Designing a minibinder against an NlpC/P60 family peptidase

The starting design is a 77-residue minibinder that lays two helices against a putative phage cell wall peptidase of the NlpC/P60 family, from Alphaproteobacteria.

Target: MSDDAFRLAIAPRPCFARQGEESPPAGAVSRARIVAEARAWLGTPYLHQASAKGAGTDCLGLIRGVWRALYGAEPEIVPPYTPDWNERAWLAGPRREPLLEAARRHMAERAPAAAAPGDALVFRVVCDGPAKHCGILSAPDRFIHAYAGRAVIESRLTRWWRERIAGAFAFPGTEEEE

Starting design: SKEEEERLIQEAQEIIRSLQEDIVENYGSDLFDFIVSQVKEYIKQIKNISSDPEVWKQLEEYEEFVRQKEQEVAEAQ

Computed backbone of the complex, before any changes:
Amino acid sequence: MSDDAFRLAIAPRPCFARQGEESPPAGAVSRARIVAEARAWLGTPYLHQASAKGAGTDCLGLIRGVWRALYGAEPEIVPPYTPDWNERAWLAGPRREPLLEAARRHMAERAPAAAAPGDALVFRVVCDGPAKHCGILSAPDRFIHAYAGRAVIESRLTRWWRERIAGAFAFPGTEEEE
Amino acid sequence: SKEEEERLIQEAQEIIRSLQEDIVENYGSDLFDFIVSQVKEYIKQIKNISSDPEVWKQLEEYEEFVRQKEQEVAEAQ
Repeated sequence: MSDDAFRLAIAPRPCFARQGEESPPAGAVSRARIVAEARAWLGTPYLHQASAKGAGTDCLGLIRGVWRALYGAEPEIVPPYTPDWNERAWLAGPRREPLLEAARRHMAERAPAAAAPGDALVFRVVCDGPAKHCGILSAPDRFIHAYAGRAVIESRLTRWWRERIAGAFAFPGTEEEE
Repeated sequence: SKEEEERLIQEAQEIIRSLQEDIVENYGSDLFDFIVSQVKEYIKQIKNISSDPEVWKQLEEYEEFVRQKEQEVAEAQ
């Protein structure tokens, strides 16, 4: 028996609902419902690695919380991580994009210009760094996110932010805009 | 390893310098606050990796830069 077989036997299983179902049918998830859920998180205090509406969240925790509200489970088990986890992965070997990779495994990627309310946005804040910030587009010119020093807030999606979108992602089964 | 830690520190310092340029170009409460929070997070990352006095001296300079810009914004309001 190889070391790989041993590791697979003890590794957390990926979320079956997403892997085994291939994706919810188109139109099964309302964009208005996604935005309403994200808005219900407004004011949730920032807390690293947390995902508890009203109690604490980070930027990824917000996406995870909306996911749980839509589907009842998260797309994969999130292991404990330090604030520099993405940077360590980025520098440890081939440049890795753990957040973009997870989004691509579980969501339908859209061109940034085609992003619509209800889509998740992933940002690369610094051009030579990993894309590690994220939020949810709440209106054509606004998005909901969390960062250290602030609670979950809604910010204007200015040119500065638009230029730094590394990917836009529709939640599975999301209706097409108009 | 020690080489990996030195690369992480160098990369984080380069990121901080890039964000310092963004601070100068983007006075405004929403964006300014976000960029400042990112600089502070990278400073914390370096502190968790290194105890080198020369690195910590550089971190003090970054912290002073942020403090000065925060004061300038507060005085402008």

On binder helix 1, Leu8 rests against target Arg88 and Leu91, Ile15 and Leu19 cover target Val126, and Glu11 and Asp22 form salt bridges with target Arg95 and Arg164, respectively. On helix 2, Leu31, Phe34 and Ile35 gather around target Trp160, Asp33 pairs with target Arg150, and Tyr42 hydrogen-bonds to target Glu87.

All structures and outcomes here are computed predictions, untested in the laboratory. Each variant edits the baseline, meaning the best binder so far, and is compared with it.

1. Problem: What does Q45K do in helix 2? Solution: Predicted binding stays about the same. Gln45 lies against target Asp84, whereas lysine only grazes target Pro83, Asp84 and Glu87. Despite the nearby acids, its positive charge finds no salt bridge.

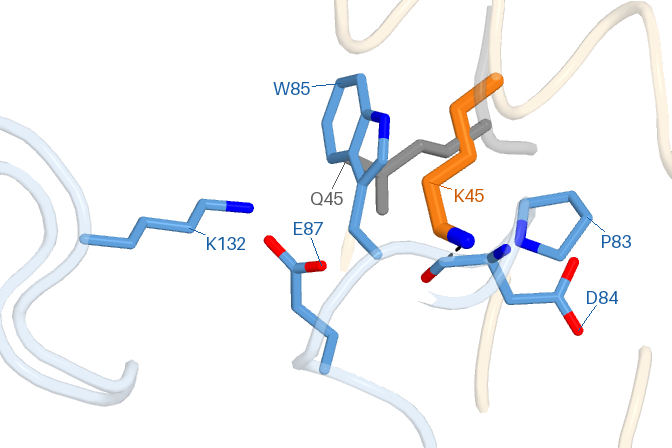
Q45K near target Pro83, Asp84 and Glu87, with the old side chain gray, the new one orange and target residues blue. Only one of the repeated predictions is pictured each time, with dashes for its possible hydrogen bonds; the text counts only contacts that most of the models share.

2. Problem: How does R7W/D33E/F34L fare across both helices? Solution: It is predicted to weaken binding greatly. In the baseline, Arg7 brushes target Leu91, Asp33 pairs with target Arg150, and Phe34 nestles among target Val125, His133, Tyr147, Trp160 and Trp161. The variant cannot be placed reliably, so its contacts are unknown, and this result alone singles out no edit.

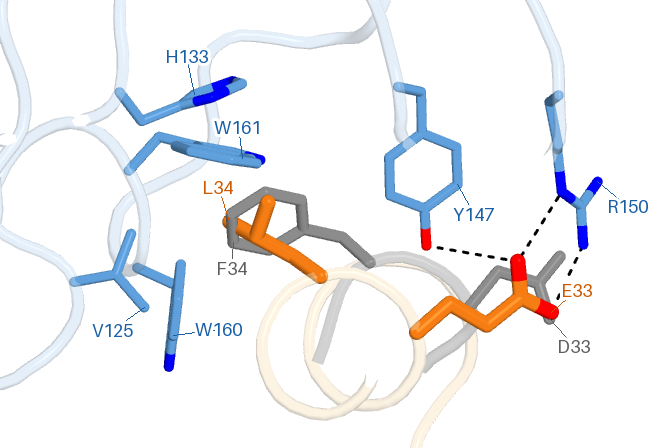
F34L and D33E with target His133, Tyr147, Arg150, Trp160 and Trp161.

3. Problem: What happens with F34L alone? Solution: This edit is predicted to be very harmful, even without the other two. Leucine remains hydrophobic but lacks the flat ring that phenylalanine sets among the target's aromatic residues, and no dependable binding arrangement emerges. The pocket probably needs that ring's size and shape.

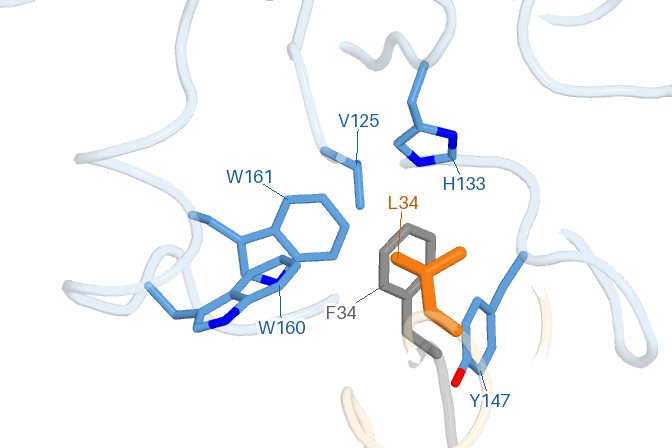
F34L among target Val125, His133, Tyr147, Trp160 and Trp161.

4. Problem: How does F34I compare with the baseline? Solution: Again, a large weakening of binding is predicted, and the binder's placement becomes uncertain. Isoleucine branches nearer the backbone than leucine, but neither shape appears to replace the ring's reach from target Val125 to Trp161.

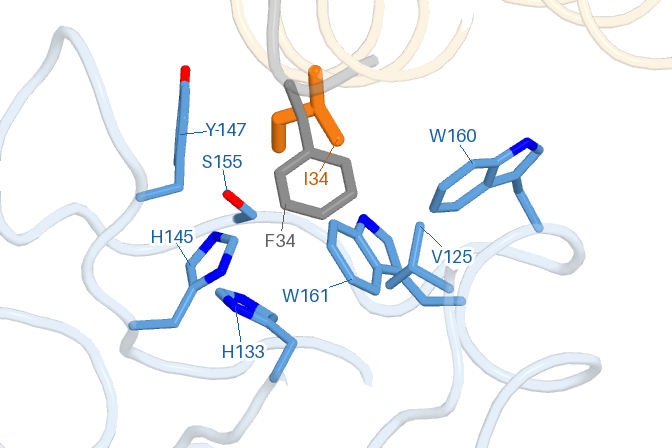
F34I with target Val125, His133, Tyr147, Trp160 and Trp161.

5. Problem: What follows from R7I/E11Y/D30M, spanning both helices? Solution: The combination is predicted to be harmless but brings no gain. Ile7 meets target Leu91 more fully than arginine does. Tyr11 exchanges the salt bridge to target Arg95 for contact with target Glu87, Trp90 and Leu91, while Met30, like aspartate, only skims the target near Tyr147. Hydrogen bonds appear elsewhere, including one from binder Ser37 to the backbone of target Ala148, but binder Asp22 loses its salt bridge. Gains and losses may cancel.

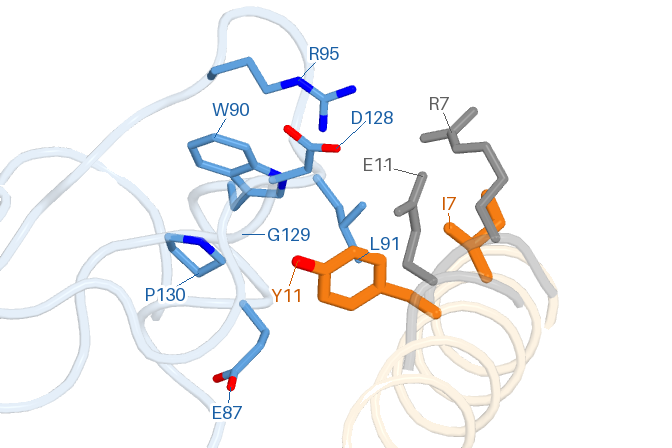
E11Y and R7I near target Glu87, Trp90, Leu91 and Arg95.

6. Problem: What is the effect of E11P in helix 1? Solution: Binding is predicted to be essentially unchanged. Proline gives up the salt bridge to target Arg95 and leans on target Leu91, and binder Ser37 again gains its hydrogen bond. Proline often disrupts helices, yet it seems tolerated here, and the salt bridge looks dispensable.

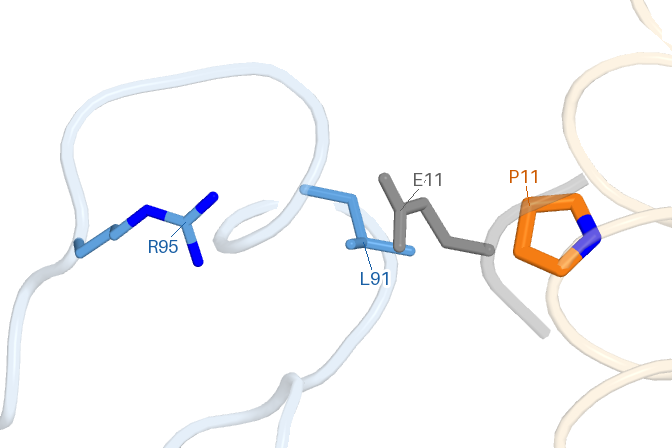
E11P beside target Leu91 and Arg95.

7. Problem: What does F34D do in helix 2? Solution: It is predicted to weaken binding severely, and no trustworthy complex results. Aspartate removes the ring and would put a charge into the largely nonpolar pocket by target Trp160 and Trp161, where shedding its water is probably costly.

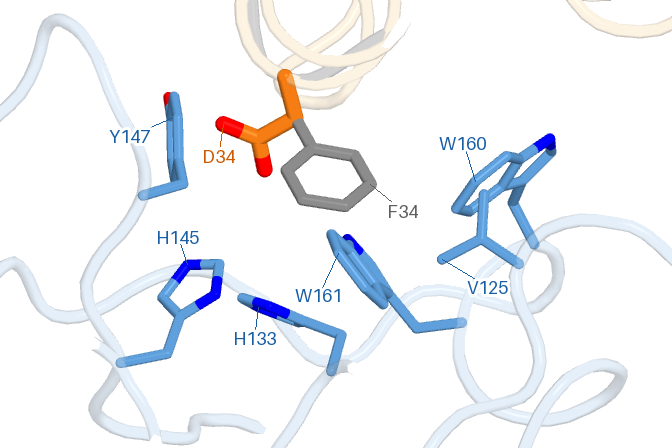
F34D, laid onto the baseline's pose, with target His133, Tyr147, Trp160 and Trp161.

8. Problem: How does L8R fare in helix 1? Solution: The predicted effect is neutral. Arginine keeps leucine's contact with target Leu91 and adds a salt bridge to target Asp84, but it also brings a positive charge close to target Arg88. Repulsion may offset the attraction.

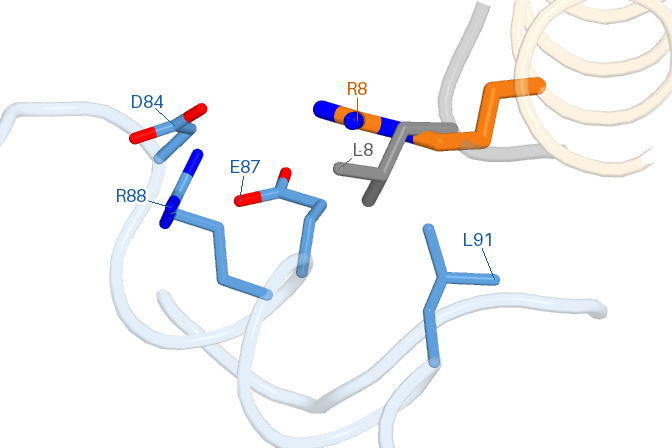
L8R with target Asp84, Glu87, Arg88 and Leu91.

9. Problem: What about L8V? Solution: It is predicted to be harmless, without improving on the baseline. The smaller valine still reaches target Arg88 and Leu91 and adds target Glu87, while binder Tyr42 gains a hydrogen bond to target Lys132. Position 8 appears to accept quite different side chains.

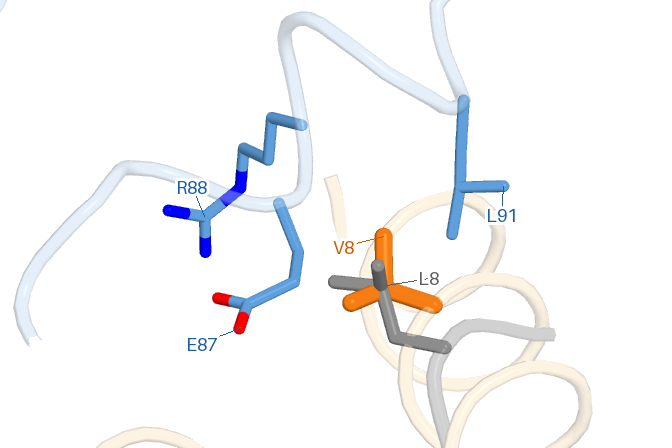
L8V against target Glu87, Arg88 and Leu91.

10. Problem: What follows from A12M in helix 1? Solution: This edit is predicted to strengthen binding and enters the baseline. Alanine has no lasting target contact, and methionine merely brushes target Glu87. Elsewhere, binder Ser37 hydrogen-bonds to the backbone of target Ala148, and binder Gln45 meets target Pro83. The longer side chain may help seat the helices, but that hydrogen bond also appears in neutral variants, so the contacts do not fully explain the gain.

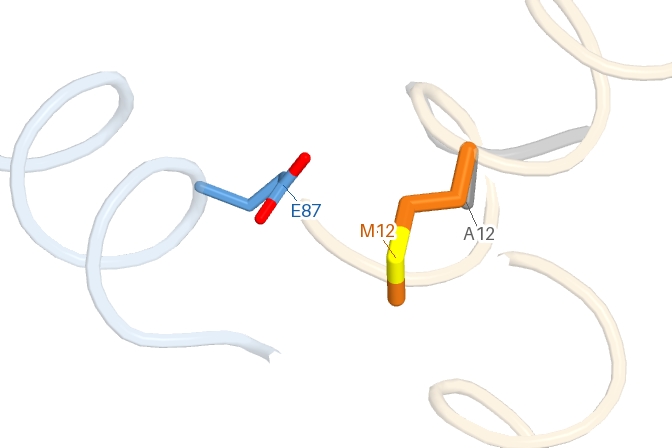
A12M near target Glu87.

11. Problem: How does S18N/D33N/Q38R fare across both helices? Solution: Together these edits are predicted to be very harmful. In the baseline, Ser18 touches target Val126, Asp33 pairs with target Arg150, and Gln38 grazes target Tyr147. The variant has no reliable placement. Asn33 lacks the charge for a salt bridge, and Arg38 might crowd the interface, but no edit can be blamed individually.

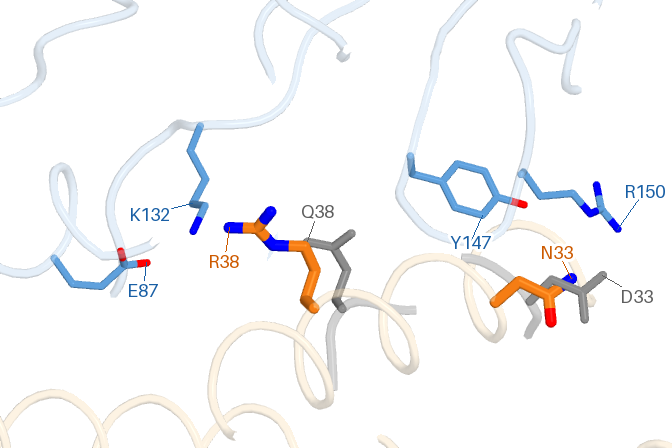
Q38R and D33N, laid onto the baseline's pose, with target Glu87, Lys132, Tyr147 and Arg150.

12. Problem: What does I15M do in helix 1? Solution: It is predicted to be helpful and joins A12M in the baseline. Methionine keeps isoleucine's contact with target Val126 and extends to target Gly129. A longer, flexible chain probably follows this loop better, especially where glycine leaves the backbone accessible.

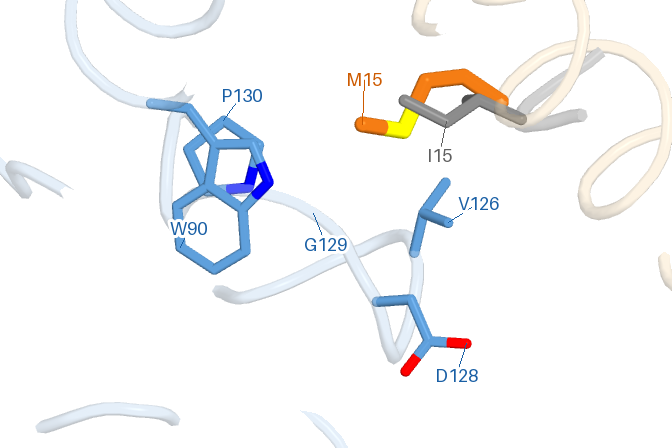
I15M near target Val126, Asp128, Gly129 and Pro130.

13. Problem: What is the effect of S37L in helix 2? Solution: Binding is predicted to weaken, so serine stays. Leucine retains contact with target Tyr147 and reaches target Gly149 and Arg150, while binder Met15 gains target Pro130. However, the hydrogen bond to the backbone of target Ala148 disappears. A small polar side chain seems to suit this loop better than added hydrophobic bulk.

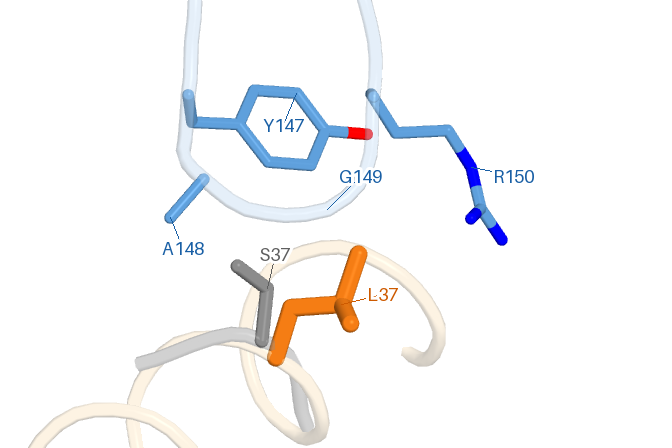
S37L beside target Tyr147, Ala148, Gly149 and Arg150.

14. Problem: What happens with I49Y in helix 2? Solution: Little change in binding is predicted, and the baseline stands. Isoleucine scarcely reaches target Asp84 and Arg88, whereas tyrosine lies against both and hydrogen-bonds to them. These contacts leave the result unexplained, although such bonds may simply replace bonds to water.

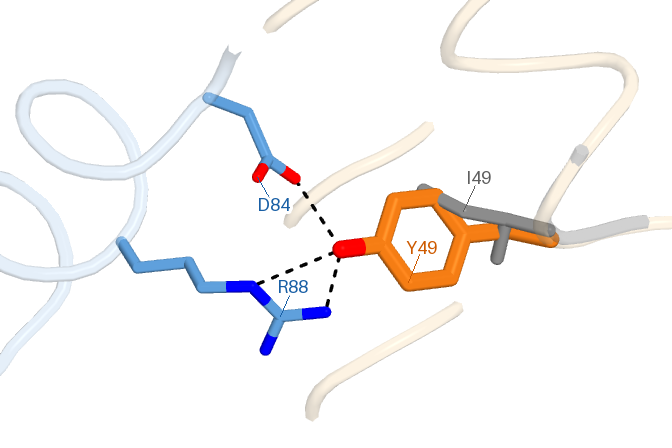
I49Y with target Asp84 and Arg88.

15. Problem: How does E11F/S18K/S29G fare in helix 1 and the following loop? Solution: The combination is predicted to strengthen binding, and all three edits are kept. Glu11 now rests on target Leu91 in the baseline, whereas Phe11 spreads across target Glu87, Trp90, Leu91 and Pro130. Ser18 by now only skims target Val126, while Lys18 lies along it and forms a salt bridge with target Asp128. Neither Ser29 nor Gly29 holds a target contact. Both the ring and the charge pair are plausible contributors, but neither is tested alone, and a similar ring in variant 5 comes with no net gain.

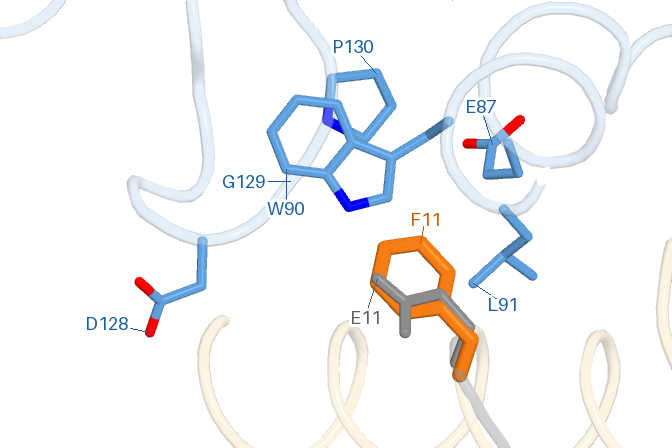
E11F with target Glu87, Trp90, Leu91 and Pro130.

The best design overall carries E11F/A12M/I15M/S18K/S29G. It is predicted to bind far more strongly than the start, and its interface is modelled with confidence.

Final design: SKEEEERLIQFMQEMIRKLQEDIVENYGGDLFDFIVSQVKEYIKQIKNISSDPEVWKQLEEYEEFVRQKEQEVAEAQ

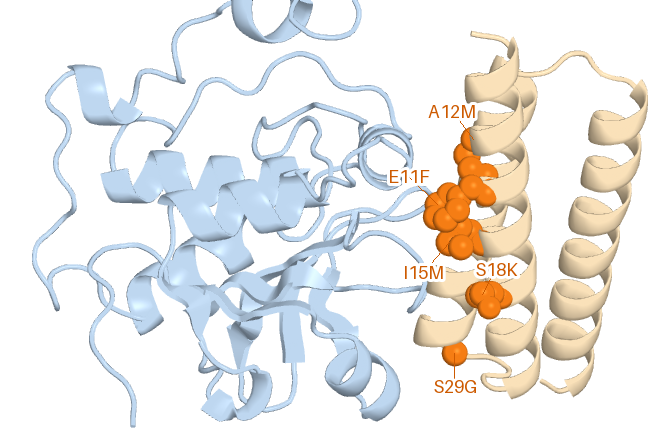
The final complex, with the target pale blue, the binder pale orange and side chains that differ from the start as orange spheres.

Above all, the predictions favor phenylalanine at binder position 34, in the pocket formed by target Val125, His133, Tyr147, Trp160 and Trp161. They also favor a small hydrogen-bonding residue at 37 and methionine at 12 and 15. Phenylalanine at 11, lysine at 18 and glycine at 29 are favored as a set.

The modelled interface also retains binder Leu19 on target Val126, binder Leu31 and Ile35 on target Trp160, binder Asp22 and Asp33 opposite target arginines, and binder Tyr42 bonded to target Glu87, although none is edited alone. The edits tried at binder positions 8, 45 and 49 make little predicted difference. The predictions argue against aliphatic or acidic replacements at 34, leucine at 37, and the combination S18N/D33N/Q38R.